Student: What surface does this nanobody cover on its target, a DUF3343 domain-containing protein from Synergistales?

Tutor: A helix near the N-terminus, the loop leading into it, and neighboring loops. Every structure and binding effect we discuss is computed rather than measured.

Student: The target sequence is MECLATFDTTHMALFFEKACRAEGLSVKIVPVPRQISASCGLACSYPCGELDHVKNIAVERAIEVAEYHELAS

The starting nanobody is QVQLVESGGGLVQAGGSLRLSCAASGSLSSFATVGWYRQAPGKQRELVAVITSRGYTYYADSVEGRSTISSDNAKNTVYLQLSSLKPEDTAVYYCNAERSRRYVSDGEYDYWGQGTQVTVSS

Modelled complex:
Amino acid sequence: MECLATFDTTHMALFFEKACRAEGLSVKIVPVPRQISASCGLACSYPCGELDHVKNIAVERAIEVAEYHELAS
Amino acid sequence: QVQLVESGGGLVQAGGSLRLSCAASGSLSSFATVGWYRQAPGKQRELVAVITSRGYTYYADSVEGRSTISSDNAKNTVYLQLSSLKPEDTAVYYCNAERSRRYVSDGEYDYWGQGTQVTVSS
Repeated sequence: MECLATFDTTHMALFFEKACRAEGLSVKIVPVPRQISASCGLACSYPCGELDHVKNIAVERAIEVAEYHELAS
Repeated sequence: QVQLVESGGGLVQAGGSLRLSCAASGSLSSFATVGWYRQAPGKQRELVAVITSRGYTYYADSVEGRSTISSDNAKNTVYLQLSSLKPEDTAVYYCNAERSRRYVSDGEYDYWGQGTQVTVSS
């Protein structure tokens, strides 16, 4: 299972990654999977048990996340 | 087609300040975010600061507390004010503007300027 946050810009993906790592989360920038979007873009994978934590980070830092997805891996 | 032109770089003594400008040939309101990057010799390009179309700002740890990003929509310009400059701030600074990928699926969604050199002497 893979948990992804998607973003409308590269800038927000990079800030999300930075903010999550500052909170000790193991996150990774990845290309948006084709099953989510046909367009090129960046997503950030995060530990699936940490959805509420990453949502709080995004709210506290005013990071605009487009969608959160849970994908079978 | 949008062009970005950076200016305001130069040689400055440590402890000094500079204001970098990124002037857009089109309306800034067409971009979701505008960011500043920098690249020092032998290093990877790194994100420095970002401003969103809604006015939210983000800063890299290395410049937080010493930098301010702002926009002037009337002039179609984004500014990066750098203060308390250190020799390690020496780099070429680049402006990058992005449209939202959700709404621009088959066109250009990011644009880069040519860069402006900042050199901080000790």

Numbering runs sequentially along each chain, with no antibody scheme. What about the binder substitutions S100V+R102L+Y109M?

Tutor: In CDR3, R102 forms a salt bridge with target D8, while S100 and Y109 graze target D8 and C40. Predicted binding is much weaker, with no reliable placement. Leucine cannot pair with aspartate, which may contribute.

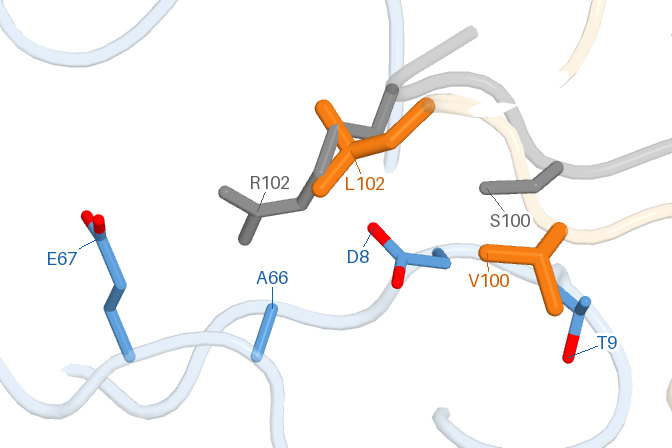
R102L and S100V near target D8, T9, A66 and E67, with old side chains gray, new ones orange and target residues blue. Here and below, any dashes link polar atoms that lie close in one sampled model; a bond that most other predictions lack is treated as absent in the text.

Student: And Y58N+R101Q?

Tutor: CDR2's Y58 lies against target M12, F15, A62 and I63; R101 contacts target D8, T10, C40 and G41. This candidate comes out ahead in the prediction and becomes the incumbent. N58 keeps target F15 and a hydrogen bond to target R61's backbone; Q101 adds one to target L42's backbone. Smaller polar side chains may fit better, though neither is tested alone.

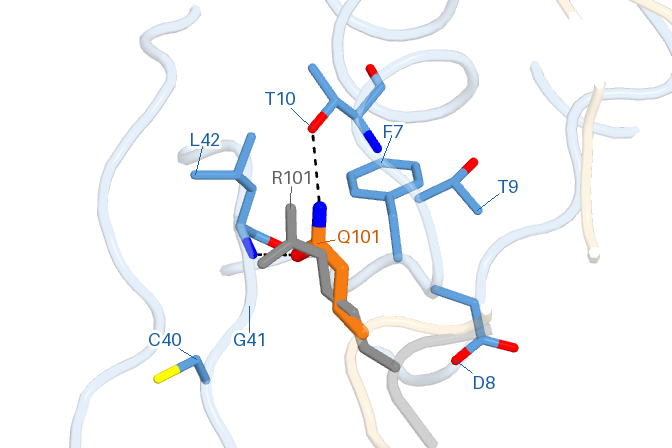
R101Q with target D8, T9, T10, G41 and L42.

Student: What does T52K+D106G do?

Tutor: CDR2's T52 touches target M12 and E64; D106 has no lasting contact. It is predicted to bind worse. K52 hydrogen-bonds to target A62's backbone but leaves E64, and binder S100 loses target D8. Glycine may loosen CDR3.

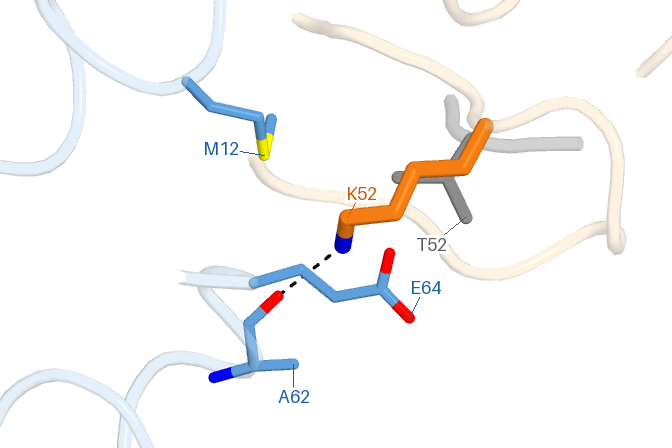
T52K beside target M12, A62 and E64.

Student: Suppose we use T52K+Y56R+D106G?

Tutor: This repeats that pair and also replaces CDR2's Y56, which rests against target A62 and E64. It falls far behind the incumbent in the prediction, without a dependable pose. Neighboring positive charges might interfere here.

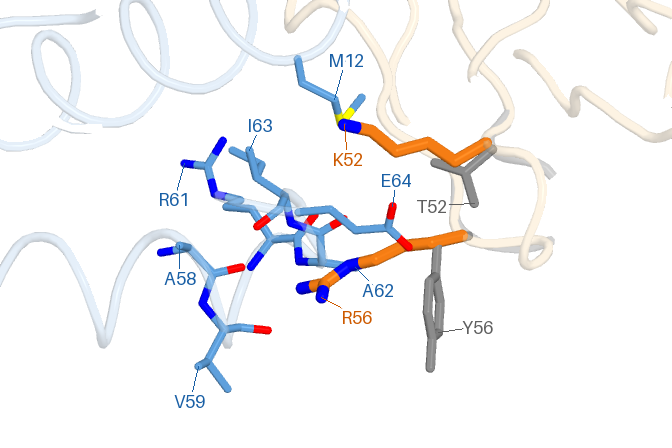
T52K and Y56R overlaid on the earlier pose, near target M12, A62 and E64.

Student: How about T52S+Y59F+E98D?

Tutor: Besides T52, this changes Y59, which brushes target F15, and CDR3's E98, which hydrogen-bonds to the side chains and backbone of target T10 and H11. The candidate badly underperforms in silico, and its placement is uncertain. Aspartate may be too short to reach that helix start.

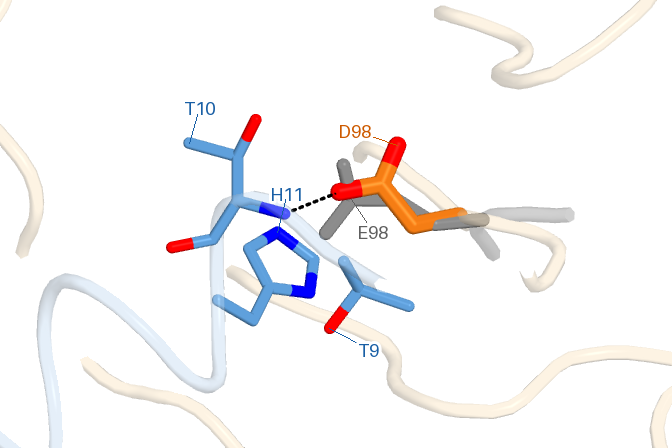
E98D with target T9, T10 and H11.

Student: And V34I+Y56R?

Tutor: CDR1's V34 grazes target H11, and Y56 still meets target A62 and E64. Predicted binding is about unchanged, so the incumbent stays. R56 forms a salt bridge with E64, whose benefit may be offset by the cost of shedding water.

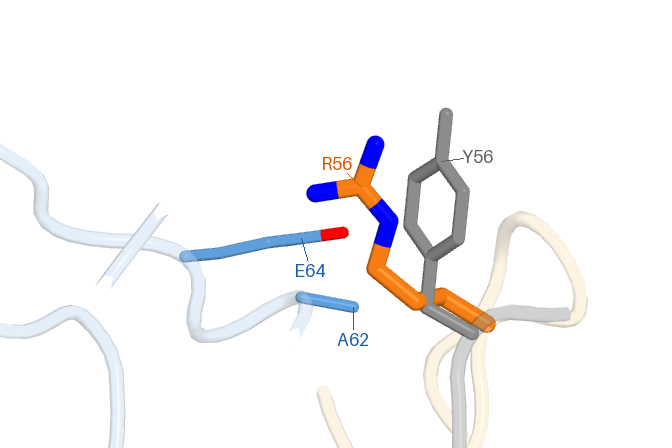
Y56R beside target A62 and E64.

Student: What about L28I+V34I+Y56R+S105R?

Tutor: The additions to that pair, L28 in CDR1 and S105 in CDR3, have no steady target contact. This candidate is superior by the score, and all four substitutions carry forward. R56 again pairs with target E64, and framework D61 gains a salt bridge with target R61. Neither I28 nor R105 makes steady contact, so their effect is presumably indirect.

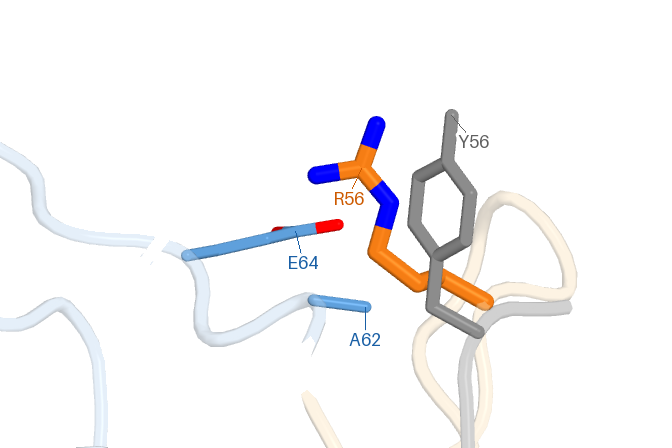
Y56R with target A62 and E64.

Student: How does T33Q+E98S+D106Y fare?

Tutor: CDR1's T33 hydrogen-bonds to target T9 and H11, E98 holds target T10 and H11, and D106 makes no steady contact. It is predicted to bind far worse, with no trustworthy pose. Glutamine may crowd the site, while serine lacks glutamate's reach and charge.

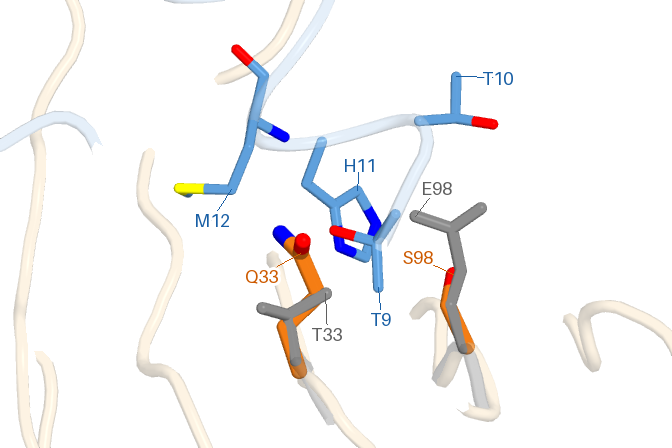
T33Q and E98S overlaid on the earlier pose, with target T9, T10, H11 and M12.

Student: And N58F+N96E+R102S?

Tutor: N58 hydrogen-bonds to the backbone of target R61 and A62, CDR3's N96 to target H11, and R102 pairs with target D8. Predicted binding is weaker. F58 covers target M12, F15, A62 and I63 without those hydrogen bonds, E96 keeps H11, and S102 lets go. The added hydrophobic contact apparently fails to repay the polar losses.

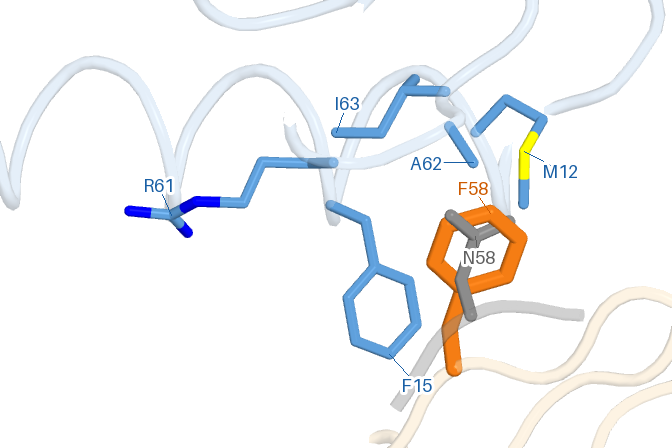
N58F against target M12, F15, R61, A62 and I63.

Student: What happens with V50L+T52H+Y59F?

Tutor: CDR2's V50 nestles against target H11, M12 and F15; T52 and Y59 only skim target E64 and F15. The result is far inferior by the score and has no reliable pose. Leucine may overfill valine's space.

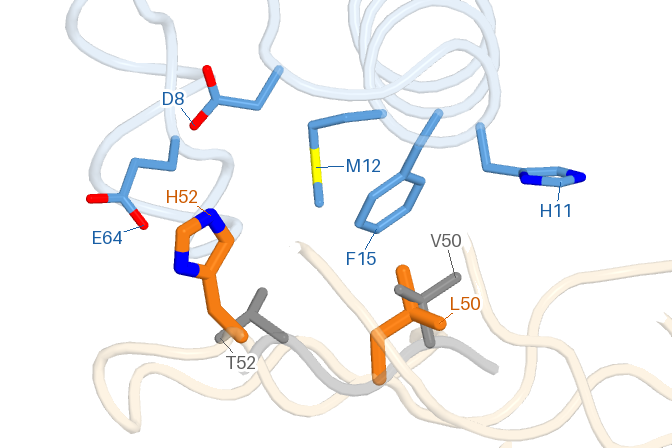
V50L and T52H near target H11, M12, F15 and E64.

Student: And T52K+S53R+D110S?

Tutor: T52 skims target E64; CDR2's S53 and CDR3's D110 have no steady contact. This candidate greatly outperforms the incumbent in silico and replaces it. K52 meets target M12 and E64 and hydrogen-bonds to A62's backbone, while R56 loses its salt bridge. R53 and S110 stay off the target. Since T52K also appears in losing candidates, its surroundings or the added positive charge may matter.

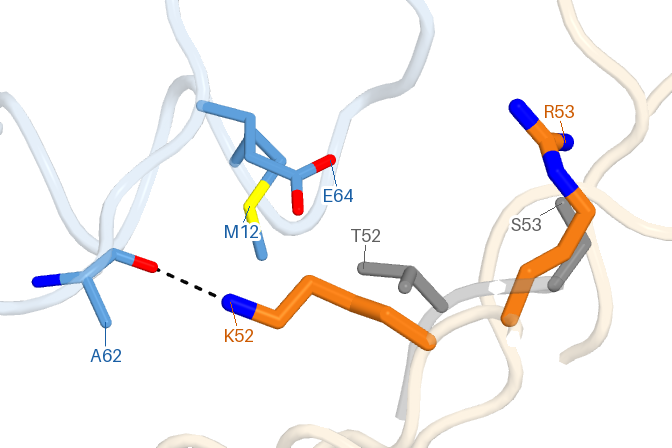
T52K and S53R near target M12, A62 and E64.

Student: How about Y59H+E98Y+R102Q?

Tutor: Y59 brushes target F15, E98 hydrogen-bonds to target T10, and R102 pairs with target D8. It comes out far behind in the prediction, with its placement unresolved. Removing both charged anchors is a plausible cause.

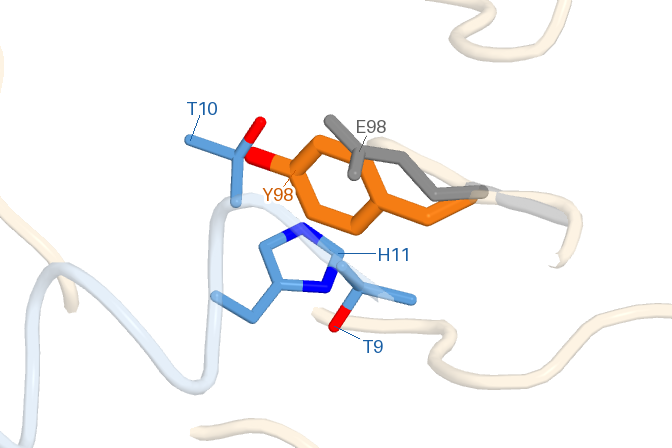
E98Y overlaid on the earlier pose, beside target T9, T10 and H11.

Student: What of V50P+N58A+Y59L+V104P?

Tutor: V50 touches target H11 and F15, N58 bonds to the target backbone, and Y59 and CDR3's V104 graze target F15 and S39. The candidate underperforms in silico. P50 keeps valine's contacts and adds target M12, but the other three make no steady contact. Losing N58's hydrogen bonds may contribute.

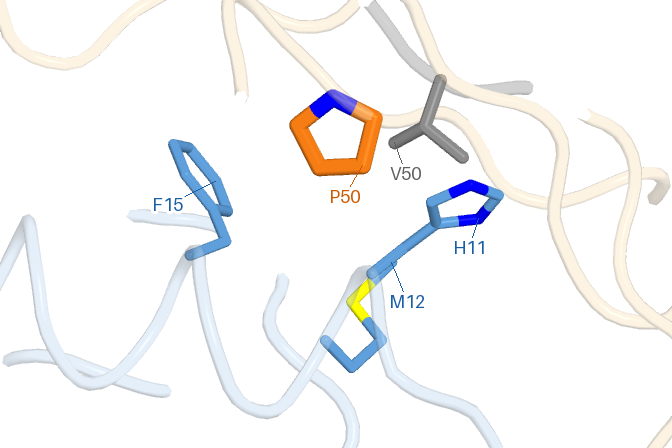
V50P against target H11, M12 and F15.

Student: And R56F+N58G?

Tutor: R56 now only grazes target A62 and E64, while N58 holds the backbone of target R61 and A62. Predicted binding is much weaker. F56 spreads over target M12, F15, A62 and I63, but G58 and K52 lack the earlier backbone hydrogen bonds, and binder D61 loses target R61. Again, a ring seems a poor trade for polar contacts.

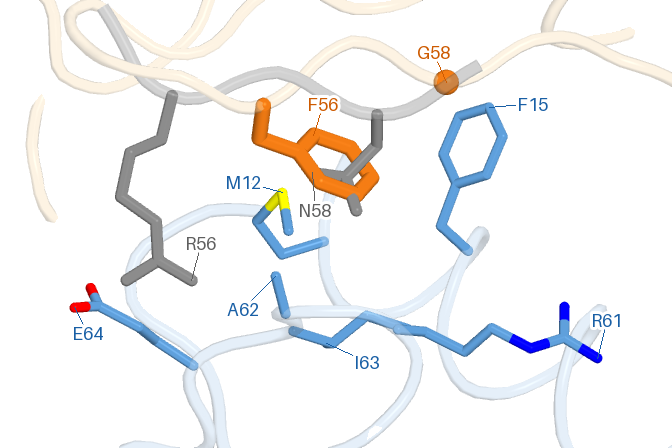
R56F and N58G near target M12, F15, R61, A62, I63 and E64.

Student: What does R99D+Q101N+R102K+Y109D give?

Tutor: All sit in CDR3: R99 skims target D8 and T9, Q101 and R102 hold target D8, and Y109 touches target C40. It is predicted to bind far worse, and no dependable pose emerges. The new acids may be repelled by D8.

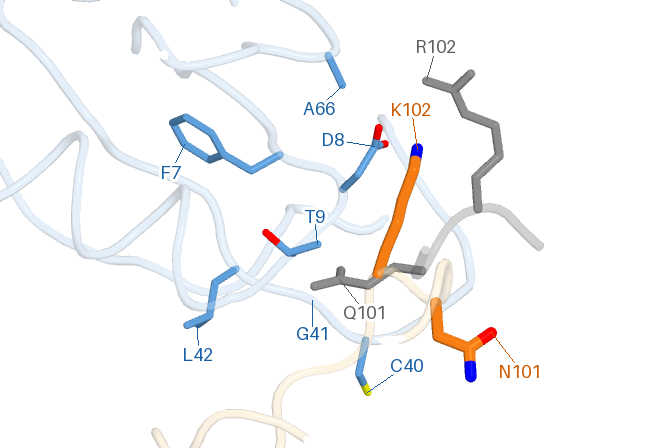
Q101N and R102K near target D8, T9, C40 and G41.

Student: And T33N+V50L?

Tutor: Both original residues touch target H11, with T33 also bonding to target T9 and V50 meeting target F15. This pair is far inferior by the score, with uncertain placement. The space around H11 may need small, branched side chains.

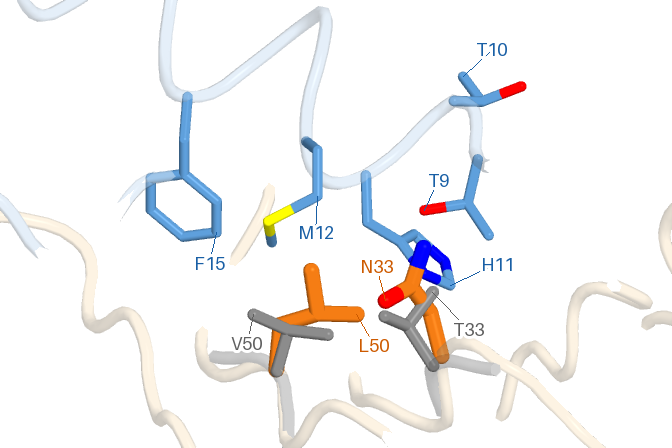
T33N and V50L overlaid on the earlier pose, near target T9, H11, M12 and F15.

Student: How about K52R+R102Y?

Tutor: K52 contacts target M12, A62 and E64; R102 pairs with target D8. The prediction puts it far behind. R52 gains a salt bridge with E64, but Y102 trades D8 for contact with target A66, and binder D61 loses target R61. Those lost charge pairs probably outweigh the new one.

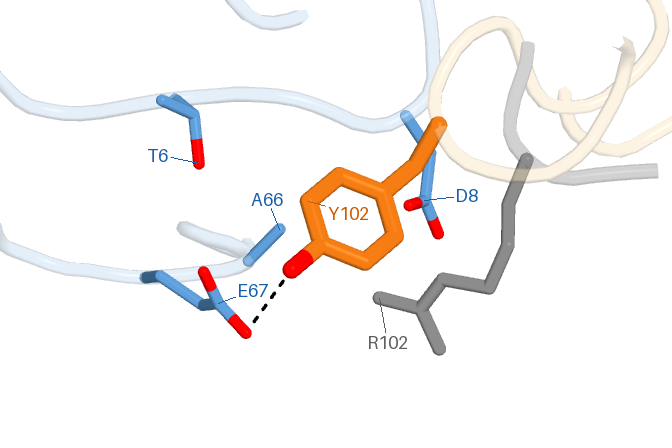
R102Y near target T6, D8, A66 and E67.

Student: And T33L+Y59L?

Tutor: T33 hydrogen-bonds to target T9 and H11, and Y59 brushes target F15. Predicted binding is far weaker, with no credible pose. Leucine lacks threonine's hydroxyl and is bulkier, though Y59L may share responsibility.

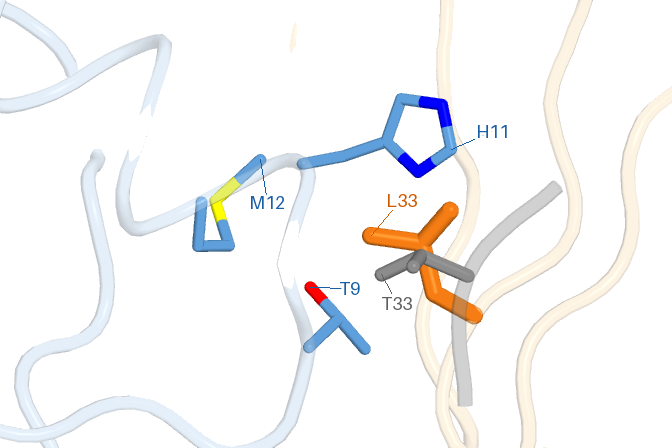
T33L beside target T9, H11 and M12.

Student: Which design is best overall?

Tutor: The incumbent carrying L28I+V34I+T52K+S53R+Y56R+Y58N+R101Q+S105R+D110S. It is predicted to bind far better than the start, with a confidently modelled interface.

Its sequence is QVQLVESGGGLVQAGGSLRLSCAASGSISSFATIGWYRQAPGKQRELVAVIKRRGRTNYADSVEGRSTISSDNAKNTVYLQLSSLKPEDTAVYYCNAERSQRYVRDGEYSYWGQGTQVTVSS

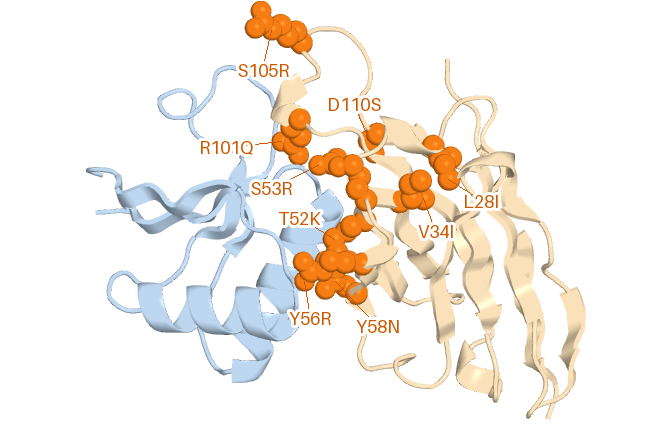
The whole final complex, with the target pale blue, the binder pale orange and side chains differing from the start as orange spheres.

Student: What does this target want from a binder?

Tutor: The predictions favor a snug polar grip on target T9, T10 and H11, supplied by binder T33, N96 and E98. Binder Y37, L47 and compact V50 provide nonpolar cover for target H11, L14 and F15. Target D8 suits binder R102's positive charge, supported by S100 and Q101. Binder K52 and N58 offer hydrogen bonds to the target backbone around A62, and binder D61 pairs with target R61.

They disfavor replacing binder T33, E98 or R102, enlarging V50 to leucine, and trading CDR2's hydrogen bonds for aromatic bulk. Candidates changing binder Y59 also fare poorly. Because substitutions come in groups, each of these preferences is an inference.